Researcher: The target is a transcriptional regulator from Eubacteriales, possibly a single domain of it: MLKNLINERKKTGLTQKGLAVTLGITERHYQSIEAGTSDGSVALWKALSKMFNCTIDYLLEQVAENHLTK

The starting design is an 83-residue minibinder: SVEEKLERLREIFIDLIHSAIQIVKSKGMSVKTSQEFLDEMIAGYMAAQEEIEEAGEEGEEEFDFDAFARNANKILERIRKAQ

Folding the sequences together gives this model.
């Protein structure tokens, strides 16, 4: 799960559907992006980076599973 | 073409939504209030998409991108004035 992307979206109140409409992709495709199971295009990441004013590296960050036990 | 108009509309809208998100963040706006404004902007974007698609390829009447941008900027002004 892309924790930073999900958090930035939720802070604005944007739904996955609303964001998918803006990006010109299906809602299912956007859900796969947030889940980390789809790579997305360069154009998609540039658009997300611009929308949220965040680096692509920051948006791609995932939760490390081992940190949950420490 | 319809695709070219839709692509241009999306480029314009991404700039506008970026501005809205920055204002929302700078004001510390609640998620609920932010959602209401952003949903309104997205609804306007979807209506513009439908207008372009309904007009089709004939293109007899050019889509008024400036009017779209003006209407979206009115929402941005409302965001700037919100508490």
């Amino acid at each position: 799960m892309l924790k930073n992307l999900i958090n930035e979206r939720k802070k604005t109140g944007l739904t996955q559907k609303g964001l998918a409409v803006t990006l010109g992709i299906t809602e299912r495709h956007y859900q796969s992006i947030e889940a980390g199971t789809s790579d997305g295009s360069v154009a998609l990441w540039k658009a997300l980076s611009k929308m949220f004013n965040c680096t692509i590296d920051y948006l791609l960050e995932q939760v490390a599973e081992n940190h949950l036990t420490k | 073409s319809v695709e070219e108009k839709l692509e241009r509309l999306r480029e314009i809208f991404i700039d506008l939504i970026h501005s809205a998100i920055q204002i929302v963040k700078s004001k510390g706006m609640s998620v609920k209030t932010s959602q209401e404004f952003l949903d309104e902007m997205i609804a306007g974007y979807m209506a513009a998409q439908e207008e372009i698609e309904e007009a089709g390829e004939e293109g007899e009447e050019e889509f008024d991108f400036d009017a779209f941008a003006r209407n979206a900027n009115k929402i941005l002004e409302r965001i700037r004035k919100a508490q």

Where do they meet?

Modeller: All structures and binding effects here are computed, not measured. The binder's first helix runs from target Thr22 and Leu23, across Lys50 through Asn53, to Glu8 and Thr12. Its second helix covers target Lys11 through Leu14, plus Gly18 and Val21.

Researcher: Each round mutates the incumbent, the best design so far. Is R10E/Q35F an upgrade?

Modeller: No, a large predicted downgrade. Binder Arg10 lies against target Leu23, and binder Gln35 against target Gly13, but the variant cannot be placed reliably. Reversing the charge at position 10 may hurt, though neither mutation is isolated.

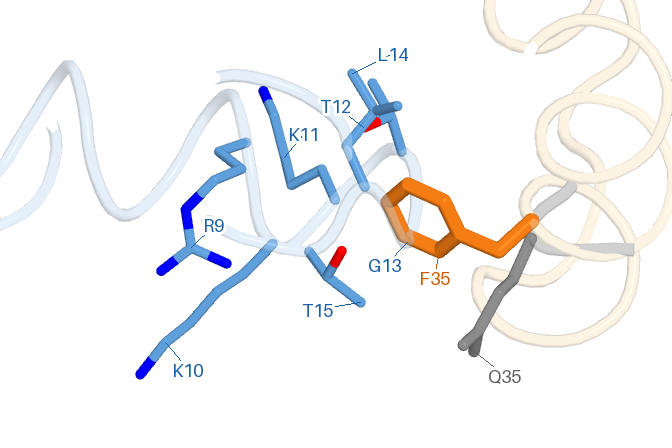
Q35F laid onto the earlier pose near target Arg9 through Thr15, with the old side chain gray, the new orange and target residues blue. Dashes in these pictures mark polar contacts in a single prediction; the text goes by what most predictions agree on, which may be fewer bonds.

Researcher: Could Q35R/Y45F give a tighter hold?

Modeller: Yes, the modelled hold is tighter, making this the incumbent. Binder Arg35 adds a hydrogen bond to the backbone of target Gly13, a loop residue accessible to a long donor. Binder Phe45 keeps the contact with target Val21 without a hydroxyl, and binder Arg10 gains a bond to target Thr22's backbone. The credit cannot be divided.

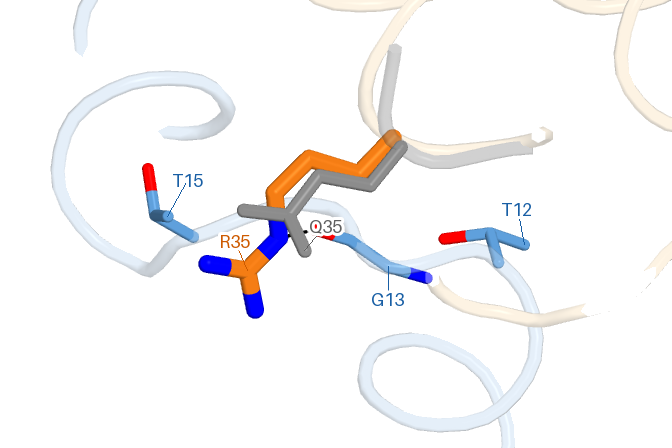
Q35R beside target Thr12, Gly13 and Thr15.

Researcher: How does V31M/L38A alter the interaction?

Modeller: It is predicted to diminish. Binder residue 31 shifts from target Lys11 to Lys10, while binder residue 38 keeps target Leu14 but loses Thr12. Binder Ser34 also loses its bond to that threonine's backbone, so leucine's bulk may help seat the second helix.

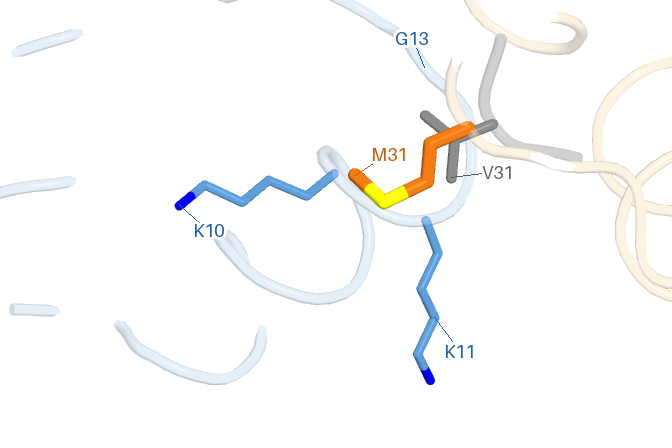
V31M beside target Lys10, Lys11 and Gly13.

Researcher: With R10H/R35Y, does the binder become less sticky?

Modeller: Yes, much less, by prediction. Binder Arg10 bonds to the backbones of target Val21 and Thr22 and touches Leu23; the shorter histidine keeps only the Thr22 bond. Binder Tyr35 still meets target Gly13, but without the hydrogen bond.

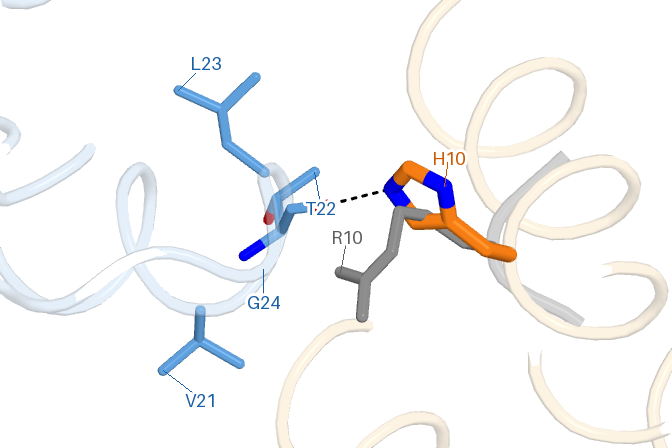
R10H beside target Val21 through Gly24.

Researcher: Is R10K/R35K a gain in affinity?

Modeller: No, predicted affinity is about unchanged, and the incumbent stays. Binder Lys10 bonds to the target backbone at Leu23 instead of Val21 and Thr22, while binder Lys35 touches target Gly13 without bonding. A long, positive side chain may suffice at position 10, plausibly because the target helix ends here, exposing carbonyl oxygens.

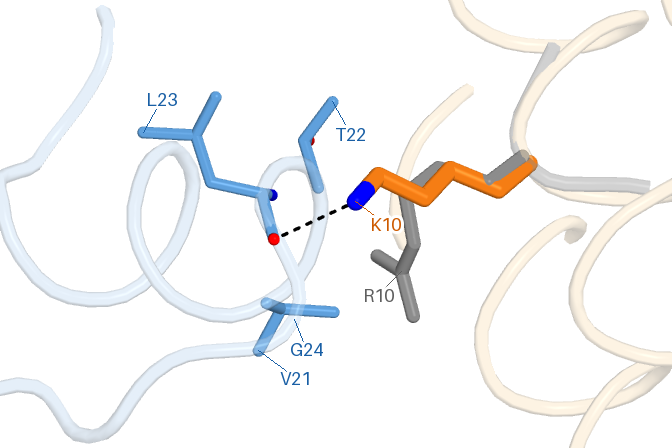
R10K beside target Val21 through Gly24.

Researcher: Explain what I14L/F45Y does to binding.

Modeller: It impairs predicted binding. Binder residue 14 moves from target Lys50 to Ala47, and binder Tyr45 still rests on target Val21. Altered branching or the restored hydroxyl could be responsible; the contacts don't settle it.

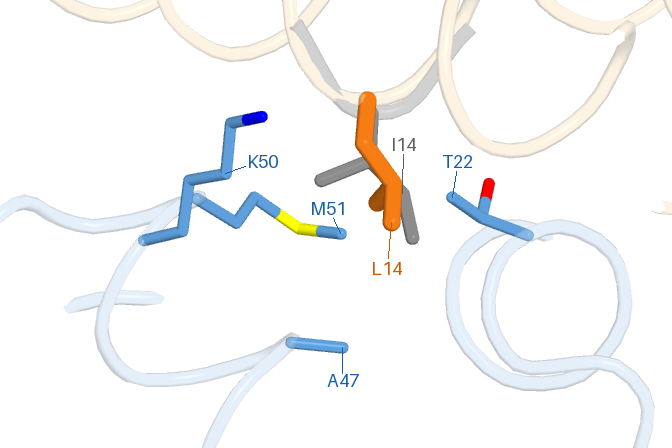
I14L among target Thr22, Ala47, Lys50 and Met51.

Researcher: Is F13V/R35Y an upgrade?

Modeller: No, a computed downgrade. Binder Phe13 rests on target Thr22, which the smaller valine hardly reaches, and binder Tyr35 gives up the bond to target Gly13. Binder Val31 also leaves target Lys11. New packing by binder Ile14 and Phe45 apparently fails to compensate.

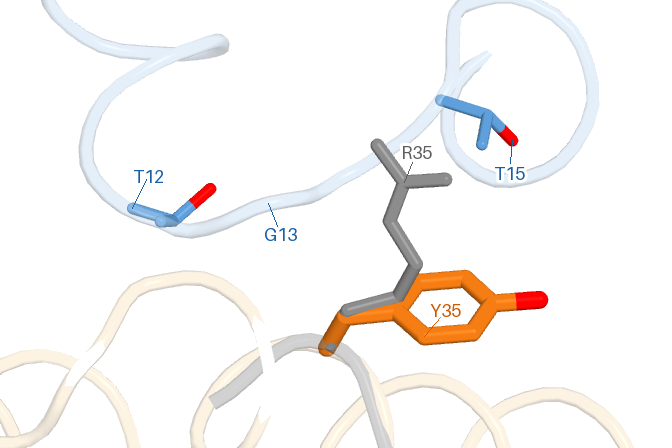
R35Y beside target Thr12, Gly13 and Thr15.

Researcher: Could R10S/I42Q tighten the hold?

Modeller: No, the expected hold is far looser. Binder Gln42 keeps isoleucine's contact with target Gly18 and adds hydrogen bonds to that backbone and to target Thr22. But binder Ser10 merely grazes that threonine, and losing arginine's backbone bonds may outweigh the additions.

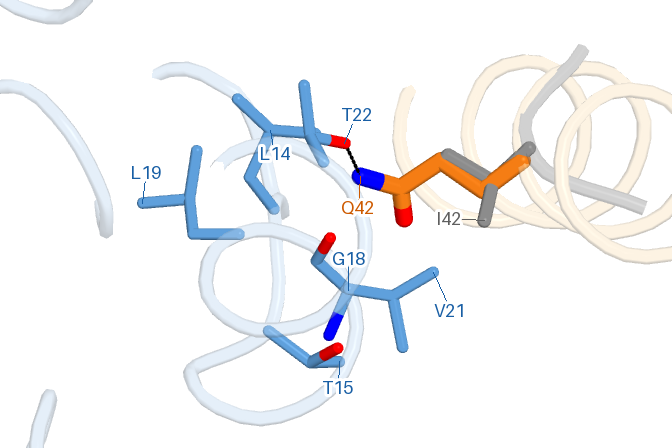
I42Q near target Leu14, Gly18, Val21 and Thr22.

Researcher: State how I14Y/Q22T alters the interaction.

Modeller: The modelled interaction is diminished. Binder residue 14 trades target Lys50 for Thr22, Ala47 and Met51, while binder residues 22 and 18 both lose target Asn53. Touching more residues with a bigger ring need not mean a better fit.

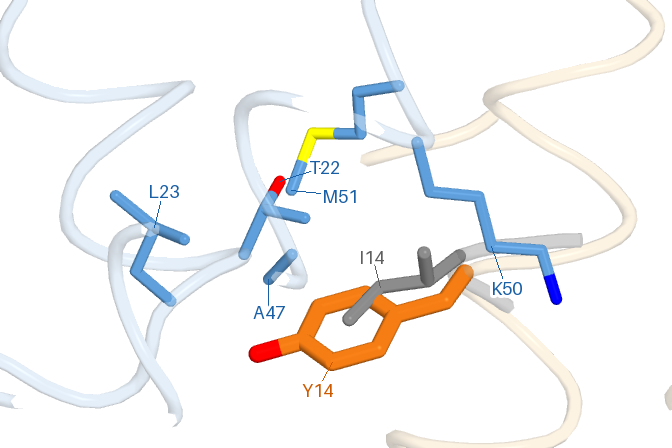
I14Y among target Thr22, Ala47, Lys50 and Met51.

Researcher: Does Q22Y/F45N make the binder less sticky?

Modeller: Yes, it is predicted to be less sticky. Binder Tyr22 loses target Asn53, and binder Asn45 only brushes target Val21 and Thr22. Binder Arg10 also loses its bond to that threonine. A small polar group probably covers the valine less well than phenylalanine does.

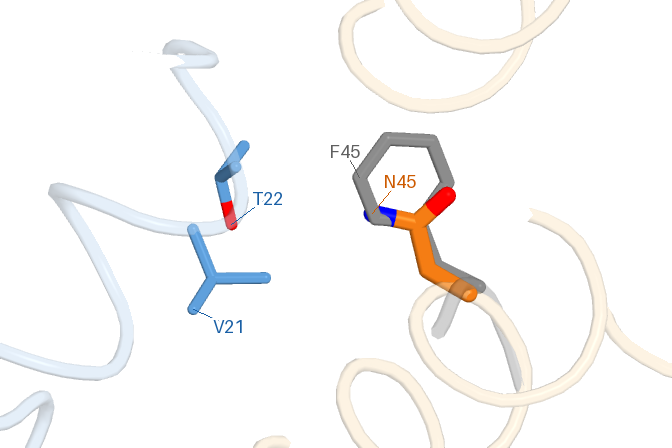
F45N beside target Val21 and Thr22.

Researcher: Does K25R/F45G gain affinity?

Modeller: No, computed affinity falls sharply. The incumbent's Lys25 scarcely reaches target Glu8 and Phe52, whereas arginine forms a salt bridge with the first and a backbone hydrogen bond with the second. However, binder Gly45 abandons target Val21, and several first-helix contacts shift. Glycine removes the ring and may destabilize its helix, possibly masking a benefit from arginine.

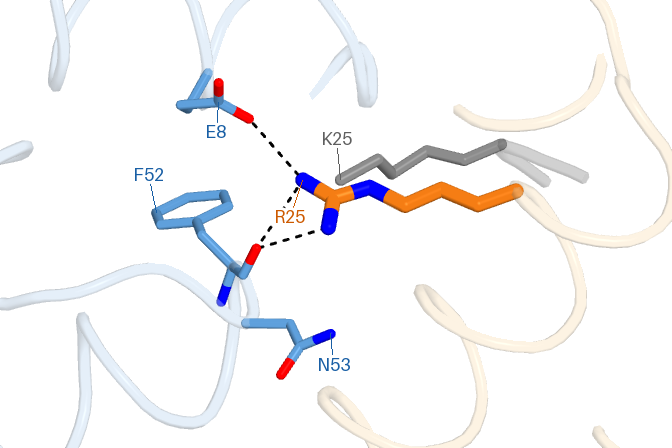
K25R beside target Glu8, Phe52 and Asn53.

Researcher: What does R10L/I17G do to binding?

Modeller: It severely impairs predicted binding, and no trustworthy arrangement emerges. Leucine's side chain cannot replace binder Arg10's bonds to the target backbone, and glycine lacks the bulk that binder Ile17 sets against target Met51. Either loss could matter.

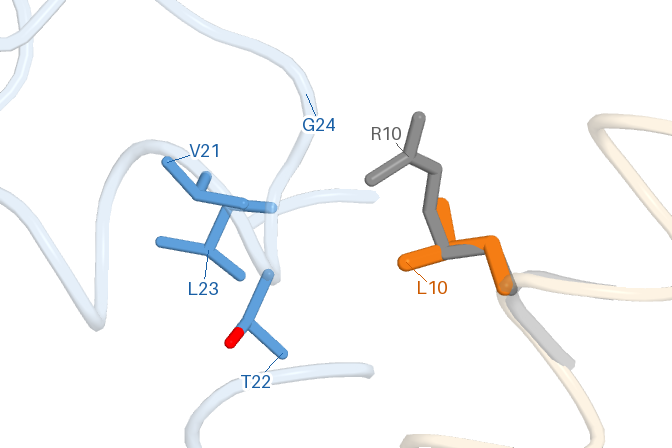
R10L laid onto the earlier pose beside target Val21 through Gly24.

Researcher: Is R10W/I17H an upgrade?

Modeller: No, a large predicted downgrade, with placement too uncertain to read new contacts. Bulk alone seems insufficient: tryptophan lacks binder Arg10's charge and flexibility, and histidine is a more polar partner than isoleucine for target Met51.

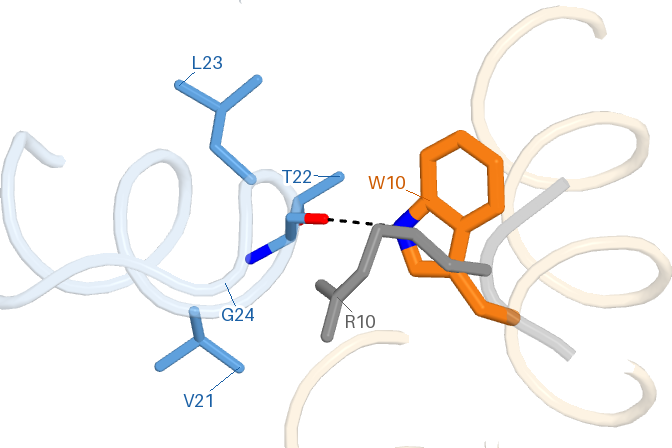
R10W beside target Val21 through Gly24.

Researcher: Could K25R/V31P give a tighter hold?

Modeller: Yes, the predicted hold tightens, and this becomes the incumbent. Binder Arg25 turns lysine's marginal contacts into a salt bridge with target Glu8 and a bond to target Phe52's backbone, this time with binder Phe45 intact. Binder Pro31 touches target Lys11 as valine does, and may stiffen the start of the second helix. Either mutation, or both, could help.

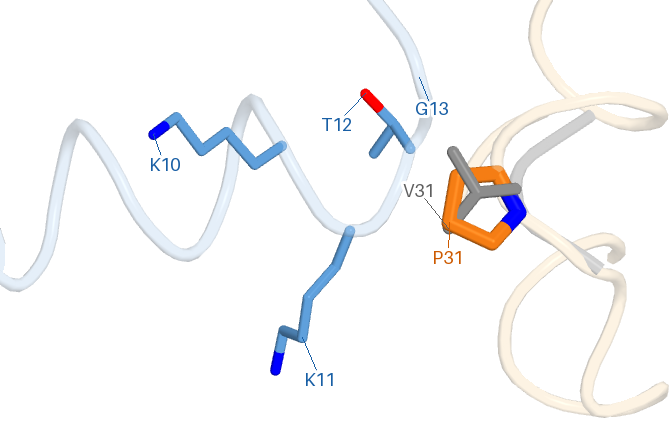
V31P beside target Lys10 through Gly13.

Researcher: How does H18A/V24K alter the interaction?

Modeller: Its computed strength is essentially unaltered, so the incumbent stays. Binder His18 bonds to target Lys50's backbone and touches Asn53; alanine instead nestles against target Lys50 and Met51. Binder residue 24, previously without a steady partner, now bonds to target Lys11's backbone. The gains and losses may cancel.

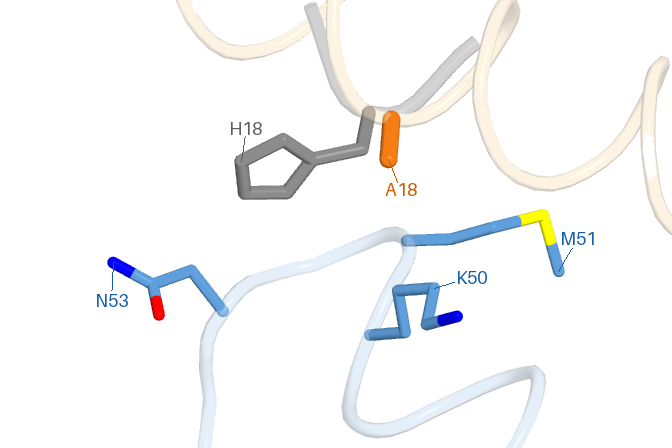
H18A beside target Lys50, Met51 and Asn53.

Researcher: With P31V/R35M, is the binder less sticky?

Modeller: Yes, less sticky as modelled. Binder residues 31 and 35 touch target Lys11 and Gly13 both before and after, and this incumbent's Arg35 already lacks its earlier hydrogen bond. The contacts therefore don't explain the decline, though lost rigidity or charge might.

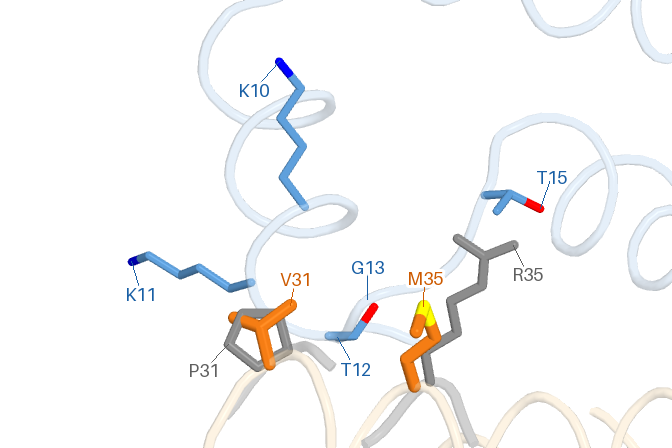
P31V/R35M beside target Lys10 through Gly13 and Thr15.

Researcher: Is R10Y/D15F a gain in affinity?

Modeller: No, it greatly reduces predicted affinity. Binder Tyr10 keeps target Leu23 but loses arginine's backbone bonds. Binder Asp15's salt bridge with target Lys50 also disappears, and phenylalanine finds no lasting partner. Aromatic rings seem poor replacements for these charged groups.

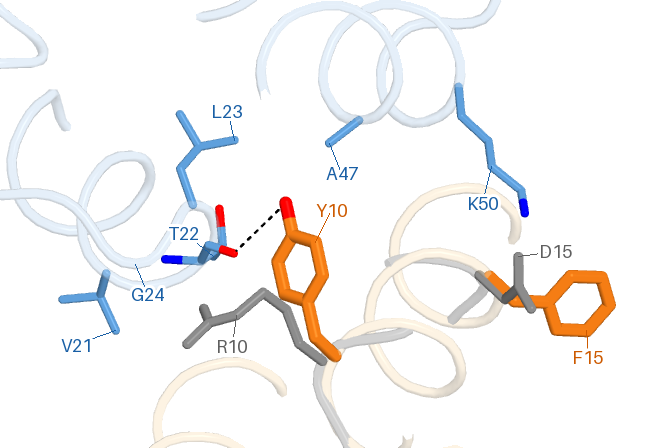
R10Y/D15F near target Val21 through Gly24, Ala47 and Lys50.

Researcher: Explain what S34Y/F45Y does to binding.

Modeller: It strongly impairs modelled binding. Binder Tyr34 leans on target Thr12 in place of serine's backbone bond, and binder Arg35 loses target Gly13, suggesting that the ring crowds this loop. Binder Tyr45 keeps target Val21, but may share the blame.

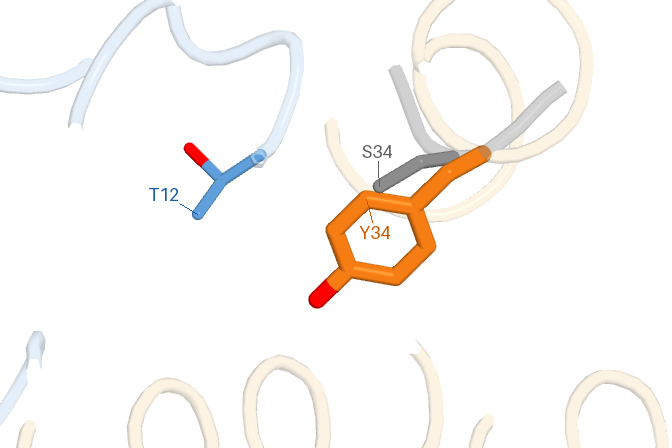
S34Y beside target Thr12.

Researcher: Which design is best overall?

Modeller: The one carrying K25R/V31P/Q35R/Y45F, predicted to bind far better than the start, with a confidently modelled interface: SVEEKLERLREIFIDLIHSAIQIVRSKGMSPKTSREFLDEMIAGFMAAQEEIEEAGEEGEEEFDFDAFARNANKILERIRKAQ

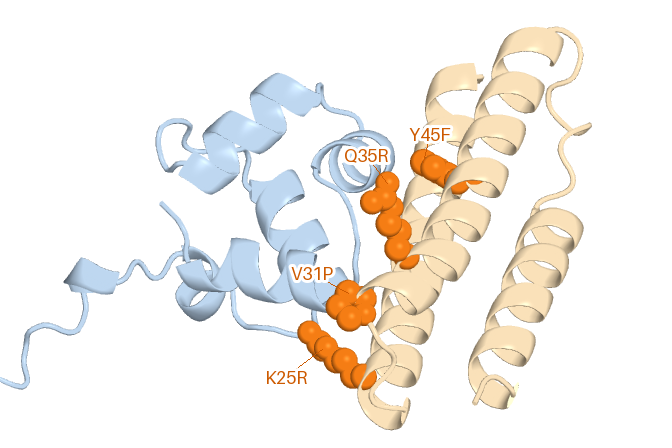
The final complex, with the target pale blue, the binder pale orange and the K25R/V31P/Q35R/Y45F side chains as orange spheres.

Researcher: What does this target want from a binder?

Modeller: The predictions favor a hydrophobic middle with polar side chains around it, many bonding to the target backbone. Binder Phe13, Ile14, Ile17, Ile21, Leu38, Ile42, Phe45 and Met46 cover the surface around target Leu14, Val21, Thr22, Met51 and Phe52. At the rim, binder position 10 favors arginine or lysine, and position 35 arginine, with lysine tolerated. Binder Arg25 and Asp15 complement target Glu8 and Lys50, while binder Pro31 and the small Ser34 suit target Lys11 and Thr12.

The predictions disfavor removing the positive charge at binder position 10, shrinking the hydrophobic residues at 13, 17, 38 or 45, replacing Ile14 or Gln22, and putting aromatic rings at 15, 34 or 35. Because the mutations come in pairs, each single-position preference remains an inference.